Client: What is the starting design, and how does it sit on its target?

The target is the zinc-dependent peptidase ImmA, of the M78 family, from Rhizobiaceae: MLDEWGTIKSGMNLLPVDVAAIITRLGILYREEPMPREQSGYFRKQGSFFEIGVNSLESPQRKRFTAAHELGHYVLHRDMLEEGEHFDRLFGAAAKANPAYPFAPLHEIQANRFAADILMPADRVIQDFRQLEDLAGVAARYGVSRRAMRIRLESLGQLVPLD

The starting design is an 87-residue minibinder: MTYTEEQLKEFIKKLEARTPEETIADPELFKEVLDVFQFLTDFFEENGFMDIFTTDDDSNIGFVNAAYKAQTLALTVIEAALRLAAQ

The predicted pose of the binder on its target:
């Protein structure tokens, strides 16, 4: 029997990381549905259950990041939600205009880091980049954009040549 | 307050030379951590963190790389400070 982190780590063994499968195995309801352009996803509490939704109109890479971001809120911040509350992932001015937003900017940044850590595990991504020496190839293996992979590798102290 | 790419690189160098505990113990540096963190939080909120990570527009990649690394370092220091305050 795996605990919560064991379930997450087990799901990270295959690339690209199937975040939806991890979410489902944790007993969290996962939905993909069309949303307004300014909304990428949501995380909400329904009694003893949680739900994560992602905007079905977005690219596969963006949906994967959103799902991982919302999973971060589940792992790190779920105790901050009251029953029936929800959090919509909003952008720019729409995010600032929502006074019911339950997470502070600090918690959003934590969820972003969690998403990067799950999708691009530091030790594996460094090993693969050093072996392949091909930014586009490594990005494709992990199911992220070239830009996301470059930013990740540089944050981990790796020198990424210009293509 | 605003920061340039070069100011962010200088900030990164200062934090990389220290442990989080050493940074917290320096009041002027810790204030800088909080100021930089707030600026980068506003930057990523206005520009959309997910848009930055999923676009293929490289026009400001140097600044974005510095911003992301600076935010990650600042977050680590802030988390350490919060842990110390909770003891």
């Amino acid at each position: 029997m795996l605990d919560e982190w064991g379930t997450i780590k087990s799901g990270m063994n295959l690339l690209p990381v199937d975040v939806a499968a991890i979410i489902t195995r944790l007993g969290i309801l996962y939905r993909e549905e069309p949303m307004p352009r300014e909304q990428s996803g949501y995380f909400r509490k329904q009694g003893s259950f949680f739900e994560i939704g992602v905007n079905s109109l977005e690219s596969p890479q963006r949906k994967r990041f959103t799902a991982a971001h919302e999973l971060g809120h589940y792992v790190l911040h779920r105790d901050m939600l009251e029953e029936g509350e929800h959090f919509d992932r909003l952008f720019g001015a729409a995010a600032k205009a929502n006074p019911a937003y339950p997470f502070a900017p600090l918690h959003e940044i934590q969820a972003n880091r969690f998403a990067a850590d799950i999708l691009m595990p530091a030790d594996r991504v460094i090993q693969d980049f050093r072996q392949l020496e091909d930014l586009a190839g490594v990005a494709a293996r992990y199911g992220v954009s070239r830009r996301a992979m470059r930013i990740r590798l540089e944050s981990l102290g790796q020198l990424v040549p210009l293509d | 307050m605003t920061y340039t790419e070069e100011q962010l690189k200088e900030f990164i160098k200062k934090l990389e030379a220290r442990t989080p505990e050493e940074t917290i113990a320096d009041p002027e540096l810790f204030k800088e951590v909080l100021d930089v963190f707030q600026f980068l939080t506003d930057f990523f909120e206005e520009n959309g963190f997910m848009d930055i990570f999923t676009t293929d527009d490289d026009s400001n990649i140097g600044f974005v790389n510095a911003a992301y690394k600076a935010q990650t370092l600042a977050l680590t220091v802030i988390e350490a400070a919060l842990r110390l305050a909770a003891q």

Consultant: Every structure and outcome here is computed by prediction rather than measured. The binder's third helix lies against target Leu106 and Ile109, and its fourth against target Arg62, Phe65 and Ala148. A loop passes target Arg147, and the fifth helix runs from target Ile151 to Gln110 and Arg113. Each variant is compared with the reference, the best design so far.

Client: What does Glu46→Leu do in the binder's third helix?

Consultant: Predicted binding is essentially unchanged. Glu46 forms a salt bridge with target Lys96, whereas leucine makes no lasting contact, so the bridge seems to contribute little.

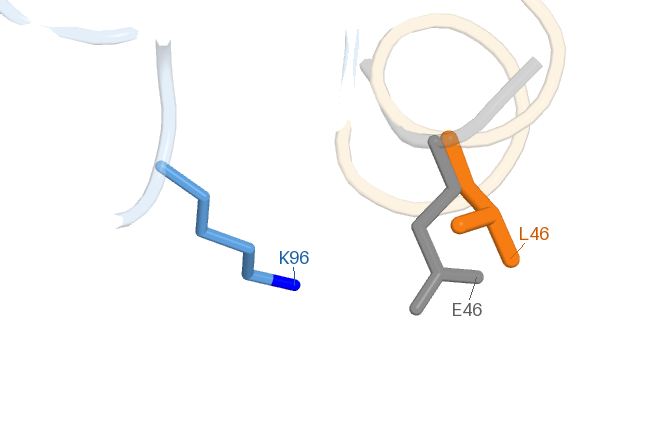
Glu46→Leu beside target Lys96, with the old side chain in gray, the new one in orange and target residues in blue. Dashes in these pictures mark polar contacts in a single prediction; the description keeps to bonds found in a majority of the models.

Client: And Glu46→Thr?

Consultant: The calculation again has no real preference. Threonine gives up the bridge and only grazes target Gly92. Position 46 apparently tolerates quite different side chains, and the starting design remains the reference.

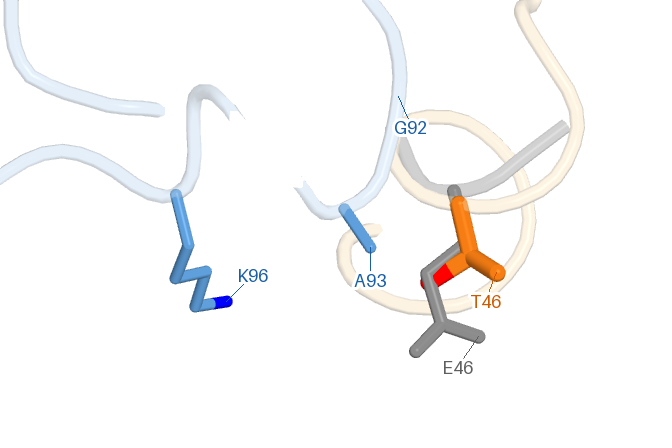
Glu46→Thr with target Gly92, Ala93 and Lys96.

Client: How does Phe53→Val fare in the fourth helix?

Consultant: It is predicted to bind more weakly. Phe53 packs against target Phe65, Ala148 and Ile151. Valine keeps the backbone hydrogen bond to target Ser145 and adds one to Ala148, but loses the packing, while binder Met50 leaves target His69. Valine is probably too short to fill this hydrophobic site.

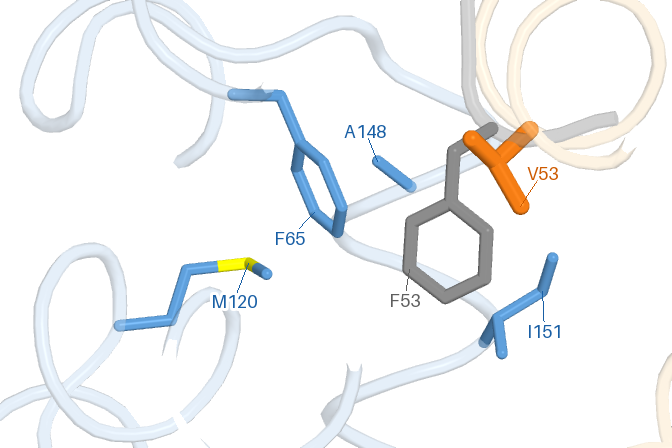
Phe53→Val among target Phe65, Met120, Ala148 and Ile151.

Client: What about Ile52→Asn, next door?

Consultant: The calculation strongly disfavors it, and gives no reliable placement of the binder. Ile52 hydrogen-bonds to target Arg147 through its backbone, which asparagine could also do, so that contact does not explain the loss. The hydrophobic side chain may help hold this stretch of binder in shape.

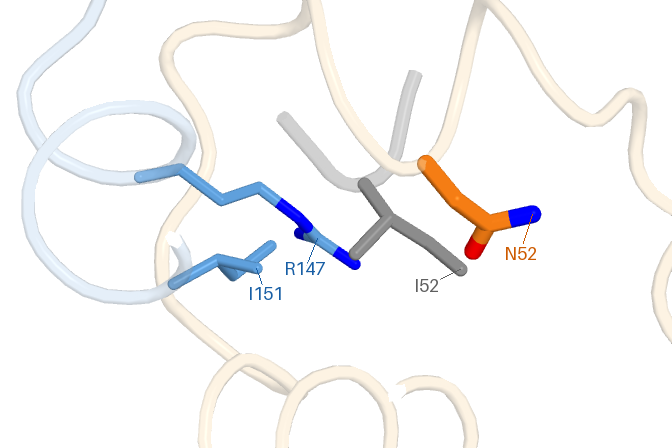
Ile52→Asn near target Arg147 and Ile151.

Client: What happens with Ile78→Ala/Glu79→Lys in the fifth helix?

Consultant: The pair is predicted to impair binding severely, leaving the binding mode uncertain. Ile78 only brushes target Leu106, while Glu79 hydrogen-bonds to target Gln110 and forms a salt bridge with Arg113. Lysine could repel that arginine, and alanine could weaken the binder's own packing, but their effects cannot be separated.

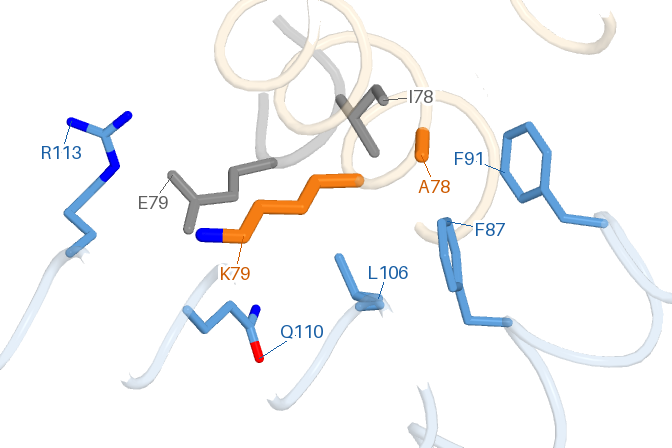
Ile78→Ala/Glu79→Lys with target Phe87, Phe91, Leu106, Gln110 and Arg113.

Client: Back in the third helix, what does Glu45→Val do?

Consultant: This variant is predicted to bind more weakly. Glu45 lies against target Lys96 and makes a backbone hydrogen bond with Gly92; valine holds neither contact. Losing a polar, acidic group near the lysine may matter, as may valine's poorer fit to a helix.

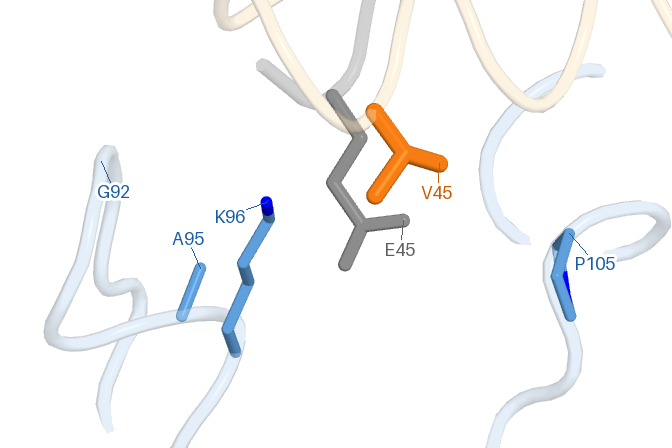
Glu45→Val with target Gly92, Ala95, Lys96 and Pro105.

Client: And Tyr68→Lys, in the fifth helix?

Consultant: Predicted binding becomes far weaker. Tyr68 rests on target Ile151 and Ser155, and with lysine there is no dependable model of the complex. A flexible, charged chain is probably a poor replacement for a broad ring covering a hydrophobic surface.

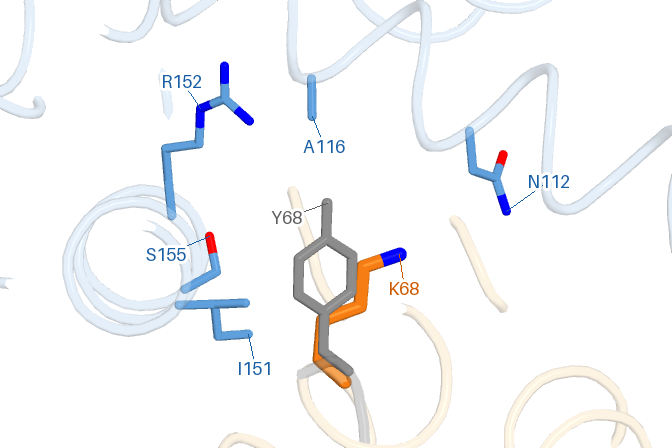
Tyr68→Lys with target Asn112, Ala116, Ile151, Arg152 and Ser155.

Client: How does Glu45→Asp compare with the reference?

Consultant: It comes out about level in the calculation. Aspartate makes only glancing contact with target Gly92 and Lys96, so the original backbone hydrogen bond appears dispensable. Taken with valine, this suggests that an acidic or polar character matters more here than the exact contacts.

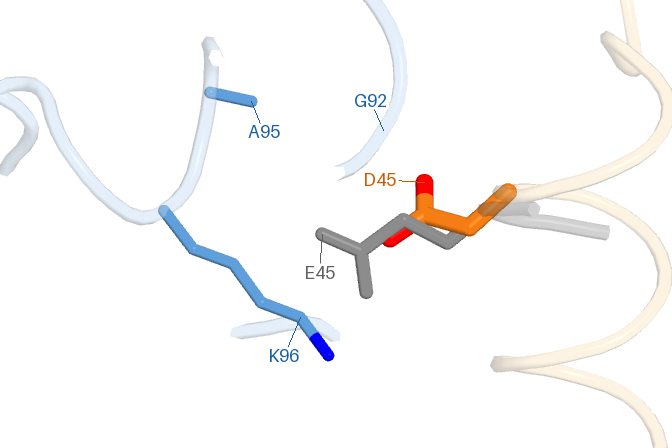
Glu45→Asp near target Gly92, Ala95 and Lys96.

Client: What about Tyr68→Asp?

Consultant: It is heavily disfavored by the calculation. Aspartate still touches target Ile151 but loses Ser155. Since both charges fare badly at this position, the likely need is for tyrosine's large, uncharged surface.

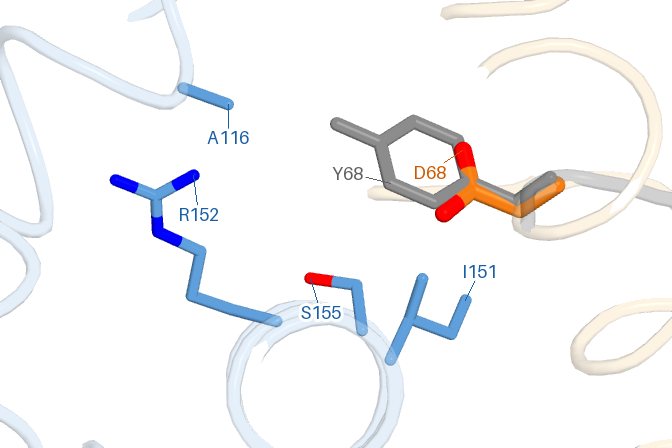
Tyr68→Asp with target Ala116, Ile151, Arg152 and Ser155.

Client: What does the neighboring Lys69→Glu do?

Consultant: It is predicted to impair binding. Lys69 lightly touches target Glu154 and Ser155, while glutamate settles on neither, plausibly because Glu154 repels it. Elsewhere, binder Asn65 gains a hydrogen bond to that glutamate, binder Met50 trades target His69 for Arg62, and binder Leu75 loses target Arg113. The starting design is still the reference.

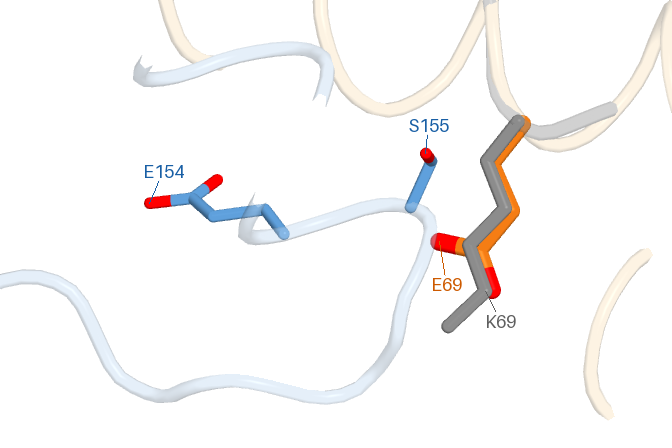
Lys69→Glu beside target Glu154 and Ser155.

Client: What comes of Phe53→Met/Thr72→Asn?

Consultant: The pair is predicted to bind more tightly and becomes the reference. Met53 keeps the packing on target Ala148 and Ile151 and the backbone bond to Ser145. It adds a backbone bond to Ala148, though it does not pack on Phe65 in this model. Asn72 just reaches target Arg113, where threonine had no stable contact. Valine at 53 also gained the Ala148 bond, so methionine's longer hydrophobic reach may be what distinguishes it, but neither substitution can be credited alone.

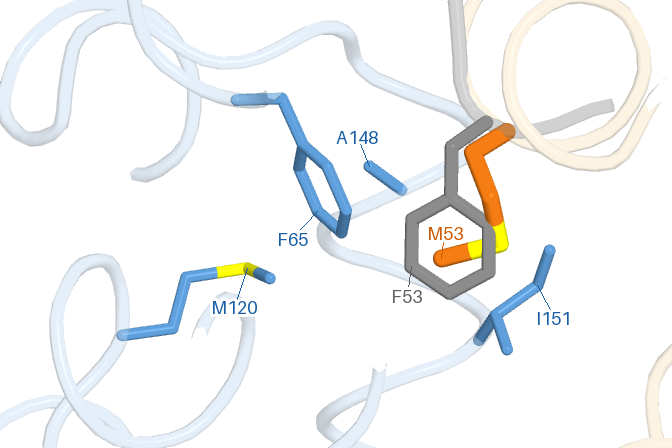
Phe53→Met among target Phe65, Met120, Ala148 and Ile151.

Client: On that background, what does Met50→Lys do?

Consultant: The calculation favors it, so it is carried forward too. In the reference, Met50 packs on target Arg62, Phe65 and Phe91. Lysine keeps the first two, while its amino group hydrogen-bonds to target Ser40 and Thr66 and forms a salt bridge with Glu58. These polar partners seem to outweigh the like charge of Arg62 nearby.

The adjoining binder contacts also shift. Asp56 gains a hydrogen bond to the backbone of target Arg146, Met53 loses its bond to target Ala148, and Thr55 and Asp58 let go of target Arg147.

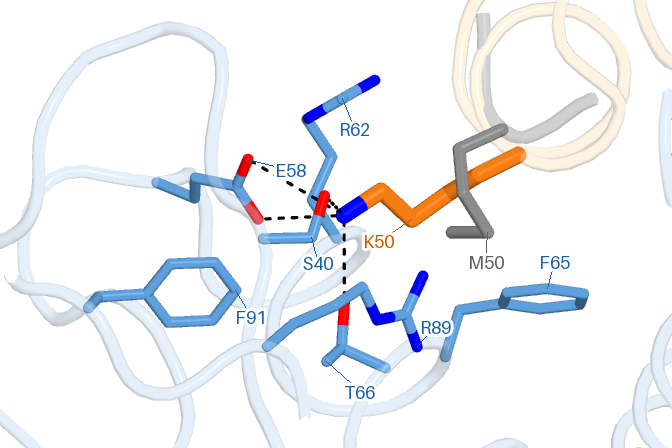
Met50→Lys with target Ser40, Glu58, Arg62, Phe65, Thr66, Arg89 and Phe91.

Client: How about Thr76→Asp in the fifth helix?

Consultant: It makes no appreciable difference to predicted binding and is not kept. Threonine skims target Arg113; aspartate forms a salt bridge with it, and the backbone of binder Asn72 gains a hydrogen bond to it. Binder Glu79 already pairs with this arginine, so another acid may have little to add.

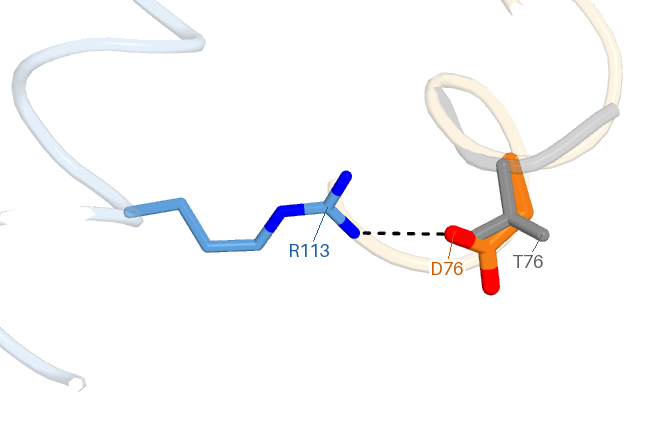
Thr76→Asp beside target Arg113.

Client: And Val64→Leu?

Consultant: This substitution is predicted to improve binding and joins the reference. Valine packs on target Ile151, whereas leucine lies against Arg147, and binder Asp56 gains contact with target Ser145. Leucine's extra reach may let it cover the nonpolar stem of the arginine, and it generally suits a helix better than valine.

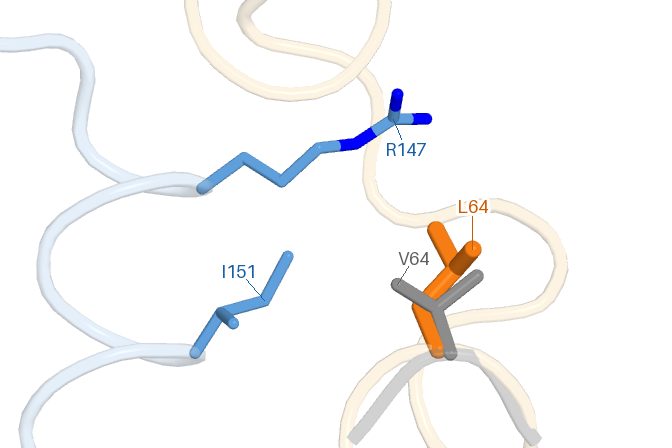
Val64→Leu with target Arg147 and Ile151.

Client: What does Asn65→Gln/Lys69→Arg do?

Consultant: Predicted binding stays about the same, and the reference stands. Asn65 packs on target Glu154; glutamine also reaches Ile151 and hydrogen-bonds to the backbone of Arg150. Arg69 keeps lysine's contact with target Ser155 and adds a salt bridge and a hydrogen bond to Glu154 and its backbone, respectively. Binder Lys50 loses its packing on target Arg62. The new polar bonds may simply replace equally good ones with water.

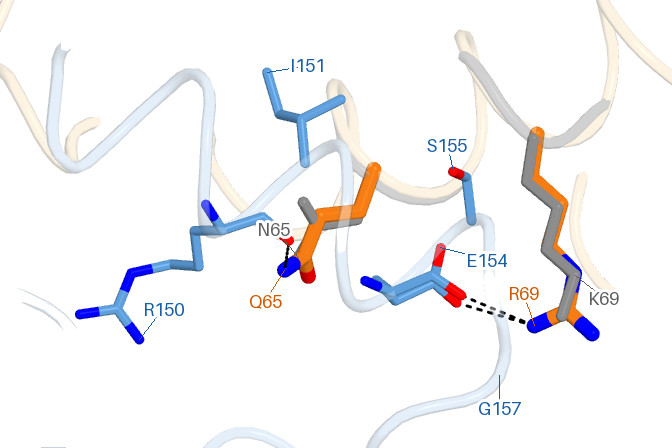
Asn65→Gln/Lys69→Arg with target Arg150, Ile151, Glu154, Ser155 and Gly157.

Client: What about Lys50→Ala/Leu75→Pro?

Consultant: The variant is predicted to bind much more weakly. Alanine loses lysine's whole polar network and its packing, retaining just a touch of target Arg62. Leu75 packs on target Ile109, Gln110 and Arg113, whereas proline makes only faint contacts and probably distorts the helix. Binder Thr55 regains target Arg147, but binder Thr54 loses a hydrogen bond to target Arg62, and binder Glu79 its bridge to target Arg113. Either substitution could be responsible, or both.

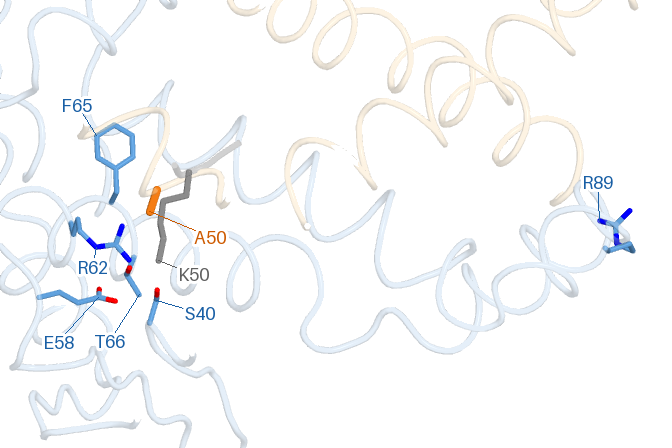
Lys50→Ala with target Ser40, Glu58, Arg62, Phe65, Thr66 and Arg89.

Client: Which design is best overall?

Consultant: The one carrying Met50→Lys/Phe53→Met/Val64→Leu/Thr72→Asn. It is predicted to bind far more tightly than the starting design, with a confidently modelled interface.

Its sequence is: MTYTEEQLKEFIKKLEARTPEETIADPELFKEVLDVFQFLTDFFEENGFKDIMTTDDDSNIGFLNAAYKAQNLALTVIEAALRLAAQ

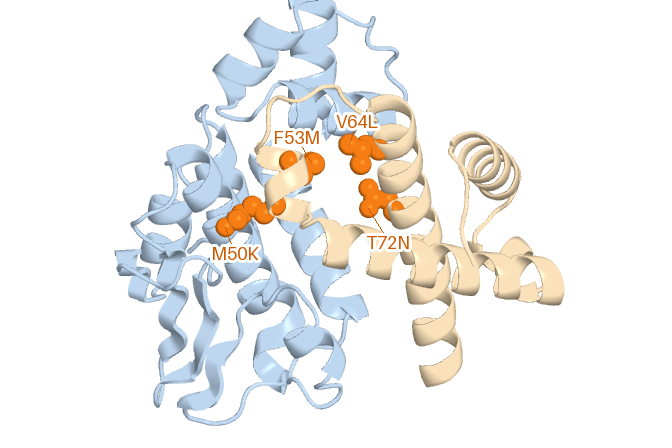
The final complex, with the target in pale blue, the binder in pale orange and side chains that differ from the start as orange spheres.

Client: So what does this target want from a binder?

Consultant: The predictions favor hydrophobic cover of the target's Phe65, Ala148 and Ile151, with a long nonpolar side chain at binder position 53 and tyrosine at 68. They also favor leucine at 64 against target Arg147, and lysine at 50, packing on target Phe65 while reaching Ser40, Glu58 and Thr66. Binder Phe37 and Leu75 cover the patch around target Ile109, and binder Asp51, Asp57 and Glu79 pair with target Arg62, Arg147 and Arg113, although none of these binder positions is varied alone.

In the binder, the calculation disfavors either charge at 68, asparagine in place of Ile52, valine at 45 or 53, and an acid at 69 facing target Glu154. Proline at 75 and lysine at 79 are suspect, on evidence from paired substitutions only. Position 46 is permissive, and extra salt bridges from 69 or 76 bring no predicted gain in the variants tried.